Target, the putative septation protein SpoVG from Acholeplasmataceae: MKVTDVKIRKINGESRLRGVASIAFDDCFVVNDIRIIEGEKGIFIAMPSRKTTKGTFRDIAHPVNTETRQVIEESILTKYQDVLNNPVEDKPEQEN

Starting design, a 63-residue minibinder: SRFDEAEIIARAALEYLKIYVKDKKKDRRYERYLEKFEKLAENGIENEALAEYVMRLFDEITQ

Structure prediction before any mutation:
């Protein structure tokens, strides 16, 4: 199972939330709502989850081992760095 | 809001720590952080003190 696409929407503001990612596996399965969060040593990803009726959180989609989590993190980190290193995506909005 | 951000961060840390503790059981530091985030998730983050506490814990695990 390979990550075959990453899409990132950057979020600007005062919060630690830096973006929202969607990833595709093998061009056939998508996980949305992966959040990109600023930590002390760089970004940290959050898999999508929801709060249960007991008040605990349950992941909707998540890796089950460190190897798989690393694949997802590296794919998102690579795309996120590309977005940061490509100032062309920060082109001014055209307001006429 | 700050409460929404703290909840997002707490969920992220909890998911990360569950995998790390399961796979990398050699680091008791992560087990302690997991316990703290589990209690935060159970009780909810409904005030500024808890939100600030979540932020400090998150900074500690990402150092």
């Amino acid at each position: 199972m390979k990550v075959t696409d990453v899409k990132i929407r950057k979020i600007n503001g005062e919060s630690r939330l830096r973006g929202v990612a969607s990833i595709a596996f093998d061009d056939c399965f998508v996980v949305n709502d992966i959040r990109i969060i600023e930590g002390e040593k760089g970004i940290f990803i959050a898999m999508p989850s929801r709060k249960t009726t007991k008040g605990t959180f349950r992941d909707i989609a998540h890796p089950v081992n460190t190897e798989t989590r690393q694949v997802i993190e590296e794919s998102i980190l690579t795309k996120y760095q590309d977005v940061l290193n490509n100032p062309v995506e920060d082109k001014p909005e055209q307001e006429n | 809001s700050r409460f929404d951000e703290a909840e997002i961060i707490a969920r992220a840390a909890l998911e990360y720590l569950k995998i790390y503790v399961k796979d990398k059981k050699k680091d008791r530091r992560y087990e302690r952080y997991l316990e703290k985030f589990e209690k935060l998730a159970e009780n909810g983050i409904e005030n500024e003190a808890l939100a600030e506490y979540v932020m400090r814990l998150f900074d500690e695990i990402t150092q």

The site spans several strands of the target, their adjoining loops and a helix. The binder's first helix runs across it, with Glu5 and Ile9 near target Arg16, Glu7 and Arg11 on target Phe57, and Ala12 and Tyr16 on target Phe44. Further along, binder Glu15 pairs with target Arg69, and binder Ile19 and Asp23 meet the region around target Thr66. The binder's third helix sets Phe58 against target Ile37, Gly39 and Phe44.

Nothing here is measured: all structures and outcomes are computed predictions. Each trial is built on and compared with the best design so far, called the reference.

## Trial 1: E5H and G44K

With E5H and G44K, interaction with the target is predicted to be strongly disfavoured. In the reference, binder Glu5 lies against target Ser15 and Arg16 and hydrogen-bonds to the Arg16 backbone. Binder Gly44 is in a loop with no lasting target contact. The variant cannot be placed reliably. Losing the hydrogen bond or the glycine's flexibility could be responsible, but the pair does not separate them.

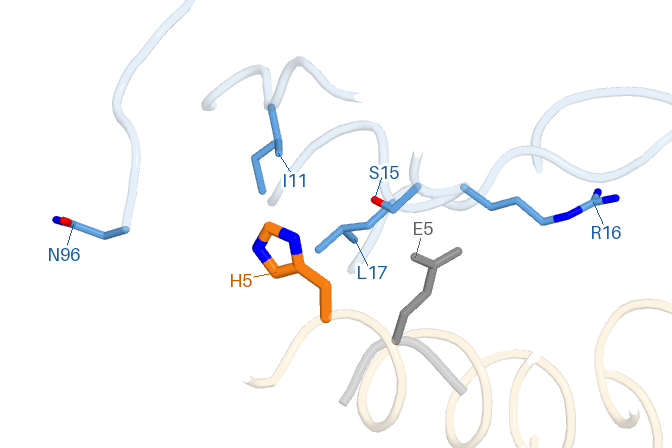
E5H near target Ser15, Arg16 and Leu17, with the old side chain in gray, the new one in orange and target residues in blue. The close-ups each come from a single predicted structure, whose polar contacts are dashed; the text goes by what most predictions agree on, which may be fewer bonds.

## Trial 2: E15D

The E15D variant, set against the reference, is a weaker predicted binder. Binder Glu15 touches target Met47 and forms a salt bridge with target Arg69, while sitting near the like charge of target Asp59. No dependable pose emerges with aspartate. Since the charge is kept and the side chain is a carbon shorter, reach seems to matter here.

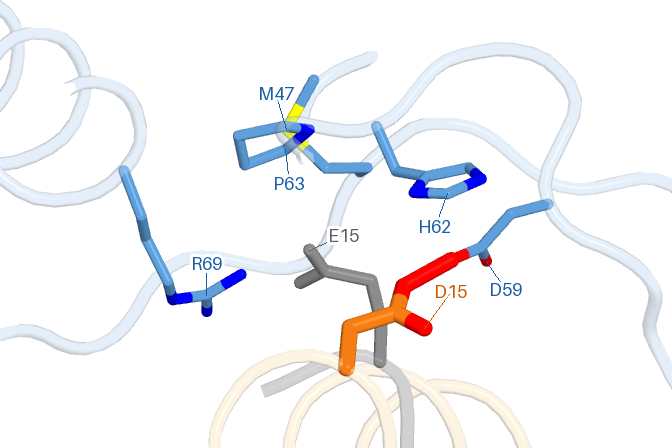
E15D among target Met47, Asp59, His62, Pro63 and Arg69.

## Trial 3: E15D and M55W

Together, E15D and M55W weaken predicted binding. Binder Met55, in the third helix, rests on target Arg16. A tryptophan could in principle stack against that arginine, but the variant's position is too uncertain to tell. E15D is already unfavourable alone, so all that follows is that M55W does not rescue it.

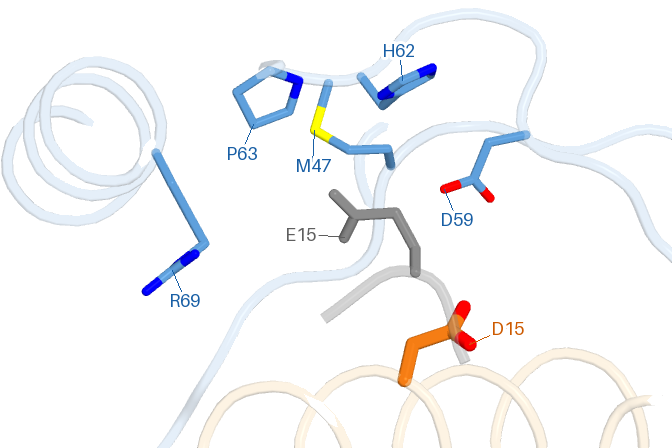
The E15D change of this pair, with target Met47, Asp59 and Arg69.

## Trial 4: E5D and D59Y

When E5D and D59Y are introduced, the modelled complex is weaker. E5D shortens the side chain that reaches the backbone of target Arg16. D59Y removes the charge that binder Asp59 uses in a salt bridge with the same arginine, though it also removes a like charge near target Glu40. A poorer hold on target Arg16 is plausible, but there is no trustworthy pose and neither change is isolated.

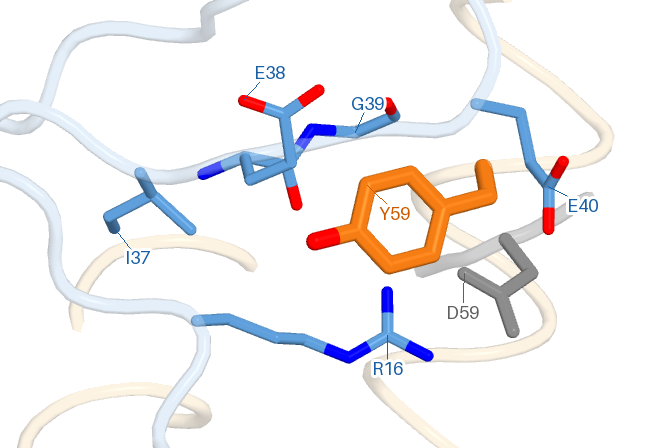
D59Y laid onto the reference pose, near target Arg16, Ile37 and Glu40.

## Trial 5: A12D and I19V

Here A12D and I19V are examined, and predicted binding is greatly diminished. Binder Ala12 fits against target Phe44 and Ala46, and binder Ile19 against target Pro63, Asn65 and Thr66. The variant finds no settled placement. Burying a carboxylate on a nonpolar patch is usually costly, and valine offers less surface than isoleucine, so either may contribute. The starting design remains the reference.

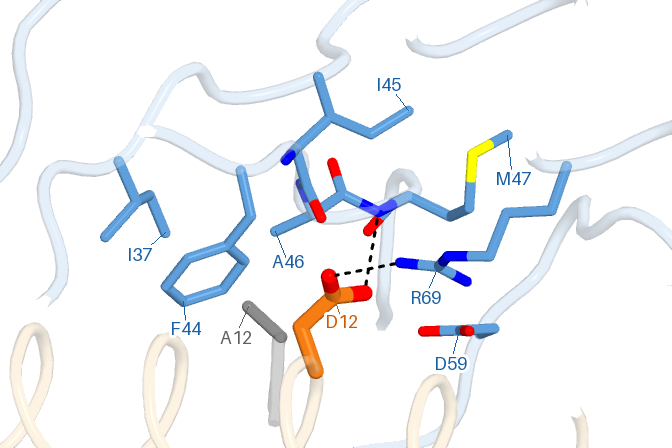
A12D with target Phe44, Ala46 and their neighbours.

## Trial 6: D27S

With D27S, interaction with the target is predicted to be favoured. The position lies in a binder loop, and neither aspartate nor serine makes a persistent contact with the target. Elsewhere, binder Tyr20 gains a hydrogen bond to target Gln70. The loop may influence how the end of the first helix sits, but direct contacts do not explain the gain. D27S is carried forward in the new reference.

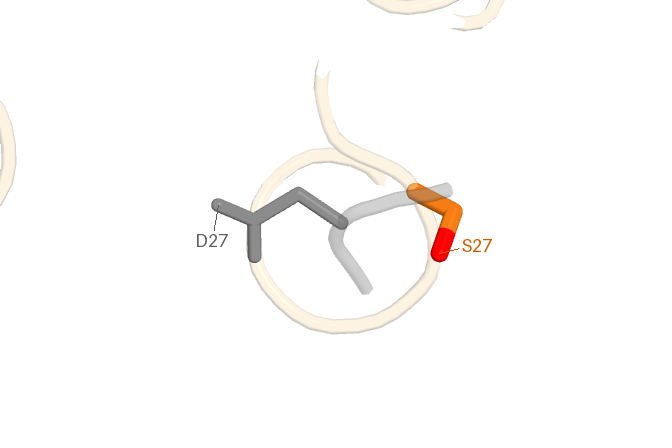
D27S, with no target residue close enough to be drawn.

## Trial 7: R11K

The R11K variant is computed to be a weaker binder than the reference. Binder Arg11 now lies against target Phe57 and Asp59, hydrogen-bonding to the backbone of the first and forming a salt bridge with the second. Lysine touches target Ser49 and Phe57 but makes neither polar link. Binder Glu15 also loses target His62, and binder Ile19 loses target Arg69. Positive charge alone appears insufficient, probably because arginine's broad guanidinium group can serve both partners at once.

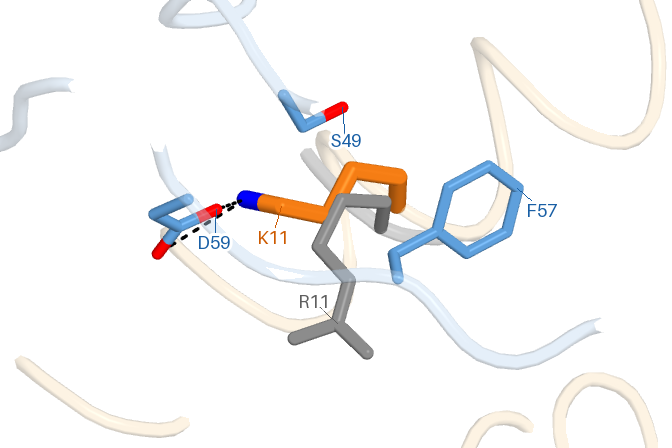
R11K beside target Ser49, Phe57 and Asp59.

## Trial 8: I19A

I19A sharply weakens predicted binding. Binder Ile19 nestles among target Pro63, Asn65, Thr66 and Arg69, where a loop leads into the target's helix. With alanine, no reliable arrangement of the complex is found. Alanine suits a helix well, so lost packing is a likelier cause than damage to the binder's fold.

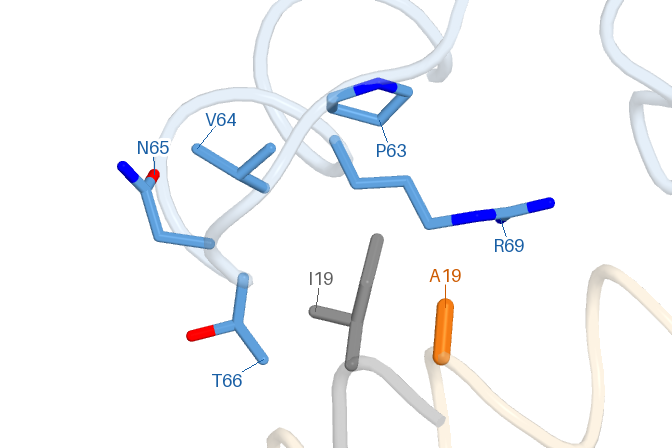
I19A laid onto the reference pose, with target Pro63, Asn65, Thr66 and Arg69.

## Trial 9: E7I

When E7I is introduced, the predicted complex is weaker. Isoleucine touches target Phe57, as glutamate does. The differences lie elsewhere: binder Glu5 loses target Ser15 and its bond to the Arg16 backbone, and binder Glu15 leaves target His62 and nears the like charge of target Asp59. New packing of binder Asp4 on target Phe57 and binder Tyr20 on target Gln70 does not appear to compensate. The branched side chain may shift the seating of the helix.

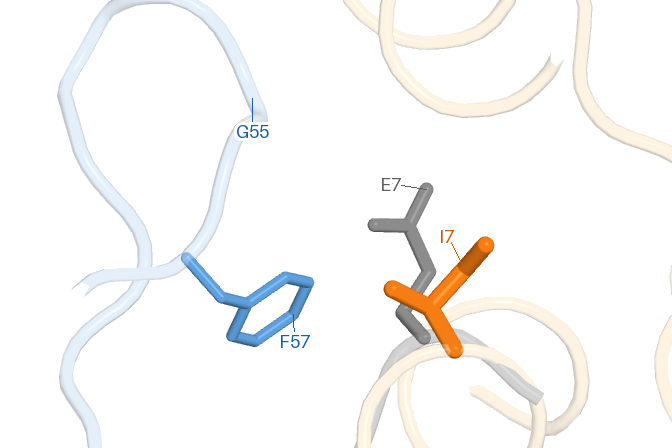
E7I near target Gly55 and Phe57.

## Trial 10: E15N

Here E15N is examined. Computed binding is greatly diminished by it. Binder Glu15 reaches target Met47, His62 and Pro63 and forms a salt bridge with target Arg69. Asparagine exchanges all of this for a hydrogen bond to target Asp59. Binder Ala12 also parts from target Phe44, and binder Asp23 loses target Asn65 and its bond to the Thr66 backbone. As with aspartate, the side chain seems too short for this position.

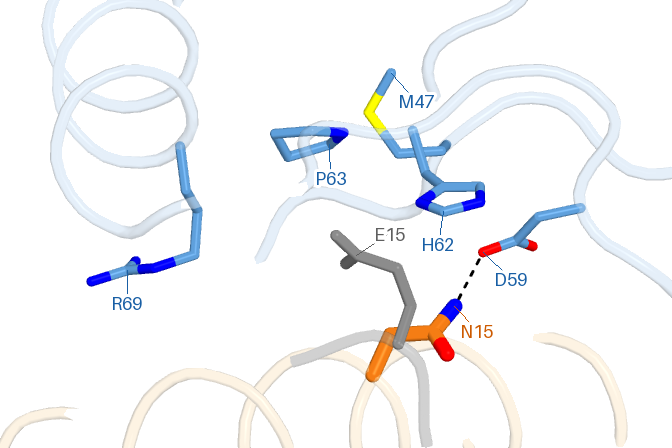
E15N among target Met47, Asp59, His62, Pro63 and Arg69.

## Trial 11: I9T

With I9T, the modelled interaction is strongly disfavoured. Binder Ile9 lies against target Arg16 and Ile37, whereas threonine only grazes Ile37. Binder Glu15 and Asp23 also lose touch with target His62 and Asn65, respectively. Threonine keeps the branched shape but is smaller and polar, which suggests that this spot needs hydrophobic bulk.

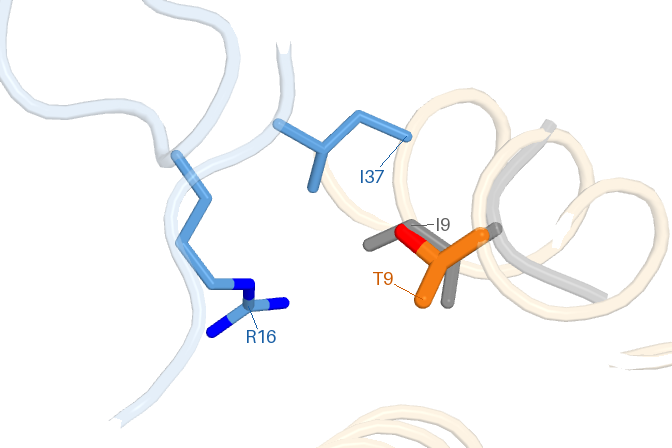
I9T beside target Arg16 and Ile37.

## Trial 12: Y20F

The Y20F variant, set against the reference, is expected to bind more weakly. Binder Tyr20 rests on target Thr66 and hydrogen-bonds to target Gln70. Phenylalanine lacks only the hydroxyl, yet keeps no regular contact with the target. The bond from binder Arg11 to the target Phe57 backbone also goes, as does the contact of binder Glu15 with target His62. The hydroxyl probably helps hold the ring against this polar surface.

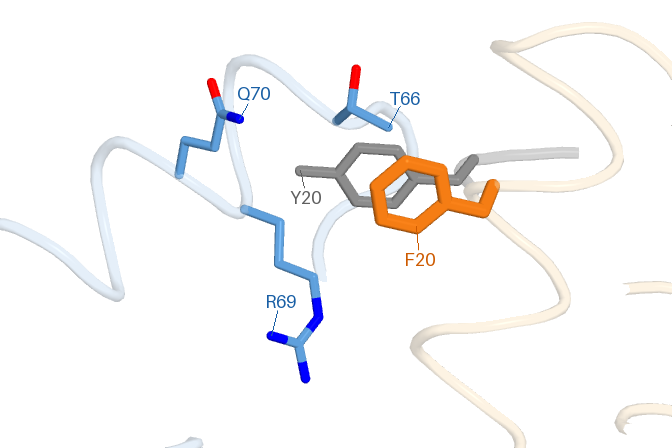
Y20F near target Thr66, Arg69 and Gln70.

## Trial 13: R11M and I19R

R11M and I19R together greatly weaken predicted binding. Methionine cannot reproduce the polar links of binder Arg11 to target Phe57 and Asp59. I19R puts a long, positive side chain where isoleucine packs beside target Arg69, inviting crowding and repulsion. Both explanations are inferences, since the variant has no well-defined pose and the changes arrive together.

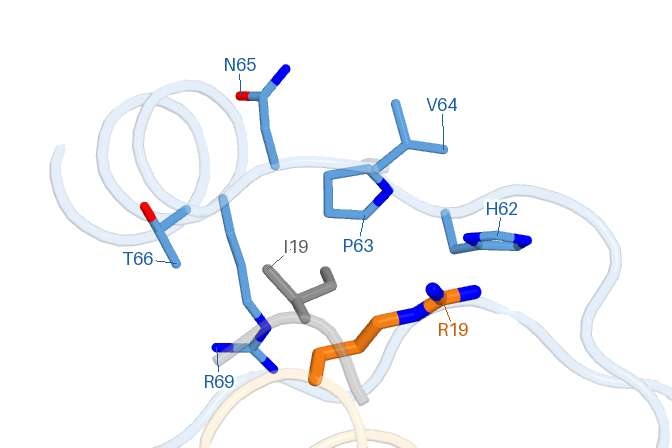
I19R laid onto the reference pose, near target Pro63, Asn65, Thr66 and Arg69.

## Trial 14: I19F and F58L

When I19F and F58L are introduced, the computed complex is weaker. Binder Phe19 keeps the isoleucine's partners and adds target Val64. Binder Leu58 keeps target Phe44 but no longer reaches target Ile37 or Gly39.

The first helix also adjusts. Its Ala13 meets target Phe44, and its Glu5 trades target Ser15 for a bond to the target Leu17 backbone. Binder Glu15 loses target His62 and the Arg69 salt bridge and approaches target Asp59. The cost could come from reduced coverage at position 58, extra bulk at position 19, or both.

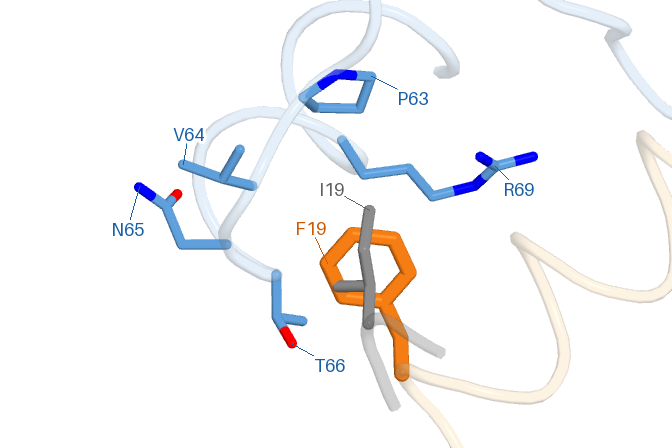
I19F with target Pro63, Val64, Asn65, Thr66 and Arg69.

## Trial 15: E7N and E15Q

Here E7N and E15Q are examined, and predicted binding is greatly enhanced. Binder Asn7 stays on target Phe57. Binder Gln15 gives up the salt bridge with target Arg69 and the packing on Met47 and Pro63, but keeps target His62 and now touches and hydrogen-bonds to target Asp59. Binder Asp4 gains contact with target Lys51, while binder Thr62 meets target Gly39 and forms a backbone-to-backbone hydrogen bond with target Lys41.

Glutamine has the length of glutamate but can donate a hydrogen bond to an aspartate that glutamate would repel. Length would also account for the poor showing of asparagine and aspartate here. Still, neither change is tested alone, so the gain belongs to the pair. Both join D27S in the new reference.

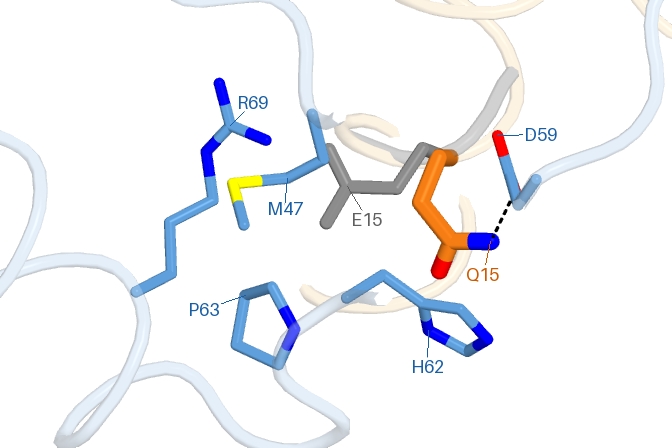
E15Q among target Met47, Asp59, His62, Pro63 and Arg69.

## Trial 16: E42W

With E42W, interaction with the target is predicted to be strongly disfavoured. Binder Glu42, in the second helix, hydrogen-bonds through its backbone to target Lys54. Tryptophan loses that bond and only brushes target Thr56. Binder Asp4 loses its packing and salt bridge with target Lys51, and binder Asn7 leaves target Phe57, although binder Ile9 regains target Arg16. A bulky, neutral ring probably suits this lysine-bearing edge less well than an acid does. The change is dropped.

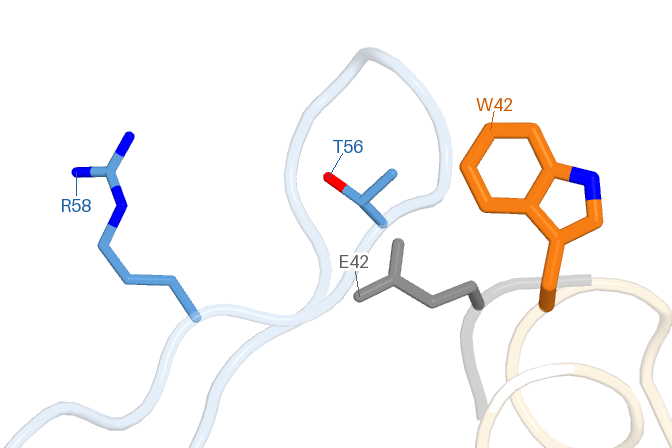
E42W near target Thr56 and Arg58.

## The resulting design

The best design carries E7N, E15Q and D27S. It is predicted to bind far better than the start, and its interface is modelled with confidence.

Final sequence: SRFDEANIIARAALQYLKIYVKDKKKSRRYERYLEKFEKLAENGIENEALAEYVMRLFDEITQ

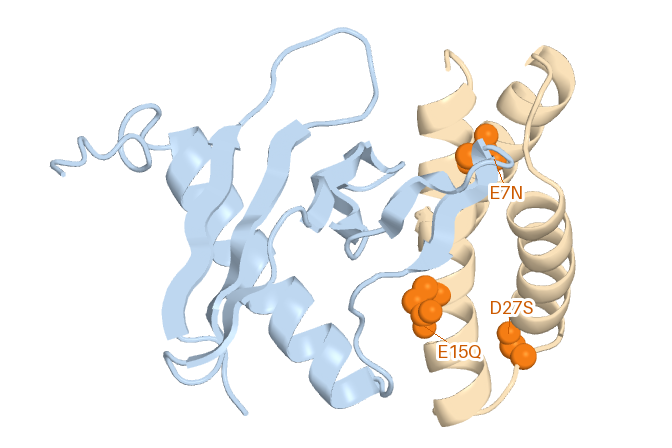
The whole final complex, with the target in pale blue, the binder in pale orange and the side chains of E7N, E15Q and D27S as orange spheres.

## What this target wants

The predictions favour a binder whose first helix carries most of the interface, supported by the third. Nonpolar packing comes from binder Ile9 on target Ile37, binder Ile19 between target Pro63 and Arg69, and binder Tyr16 and Phe58 around target Phe44, with the small binder Ala12 against target Ala46. The case for the isoleucines rests on single changes. Ala12 and Phe58 are changed only in pairs, and Tyr16 is untested.

Around this core, the predictions favour polar side chains with suitable reach: arginine at binder position 11 for target Phe57 and Asp59, and glutamine at 15 for target Asp59 and His62, together with asparagine at 7. Tyrosine is preferred to phenylalanine at 20, though its bond to target Gln70 does not persist in the final model. At the edges, binder Asp4, Glu5, Glu42 and Asp59 meet the target's lysines and its Arg16 loop, and binder Asp23 and Thr62 bond to the target backbone. Away from the interface, serine is preferred to aspartate at 27.

The predictions argue against shorter side chains at binder positions 9, 15 and 19, lysine at 11, isoleucine at 7 and tryptophan at 42. Less certainly, because the evidence comes from paired changes, they also argue against placing a charge at 12 or 19 or disturbing the acids that meet target Arg16.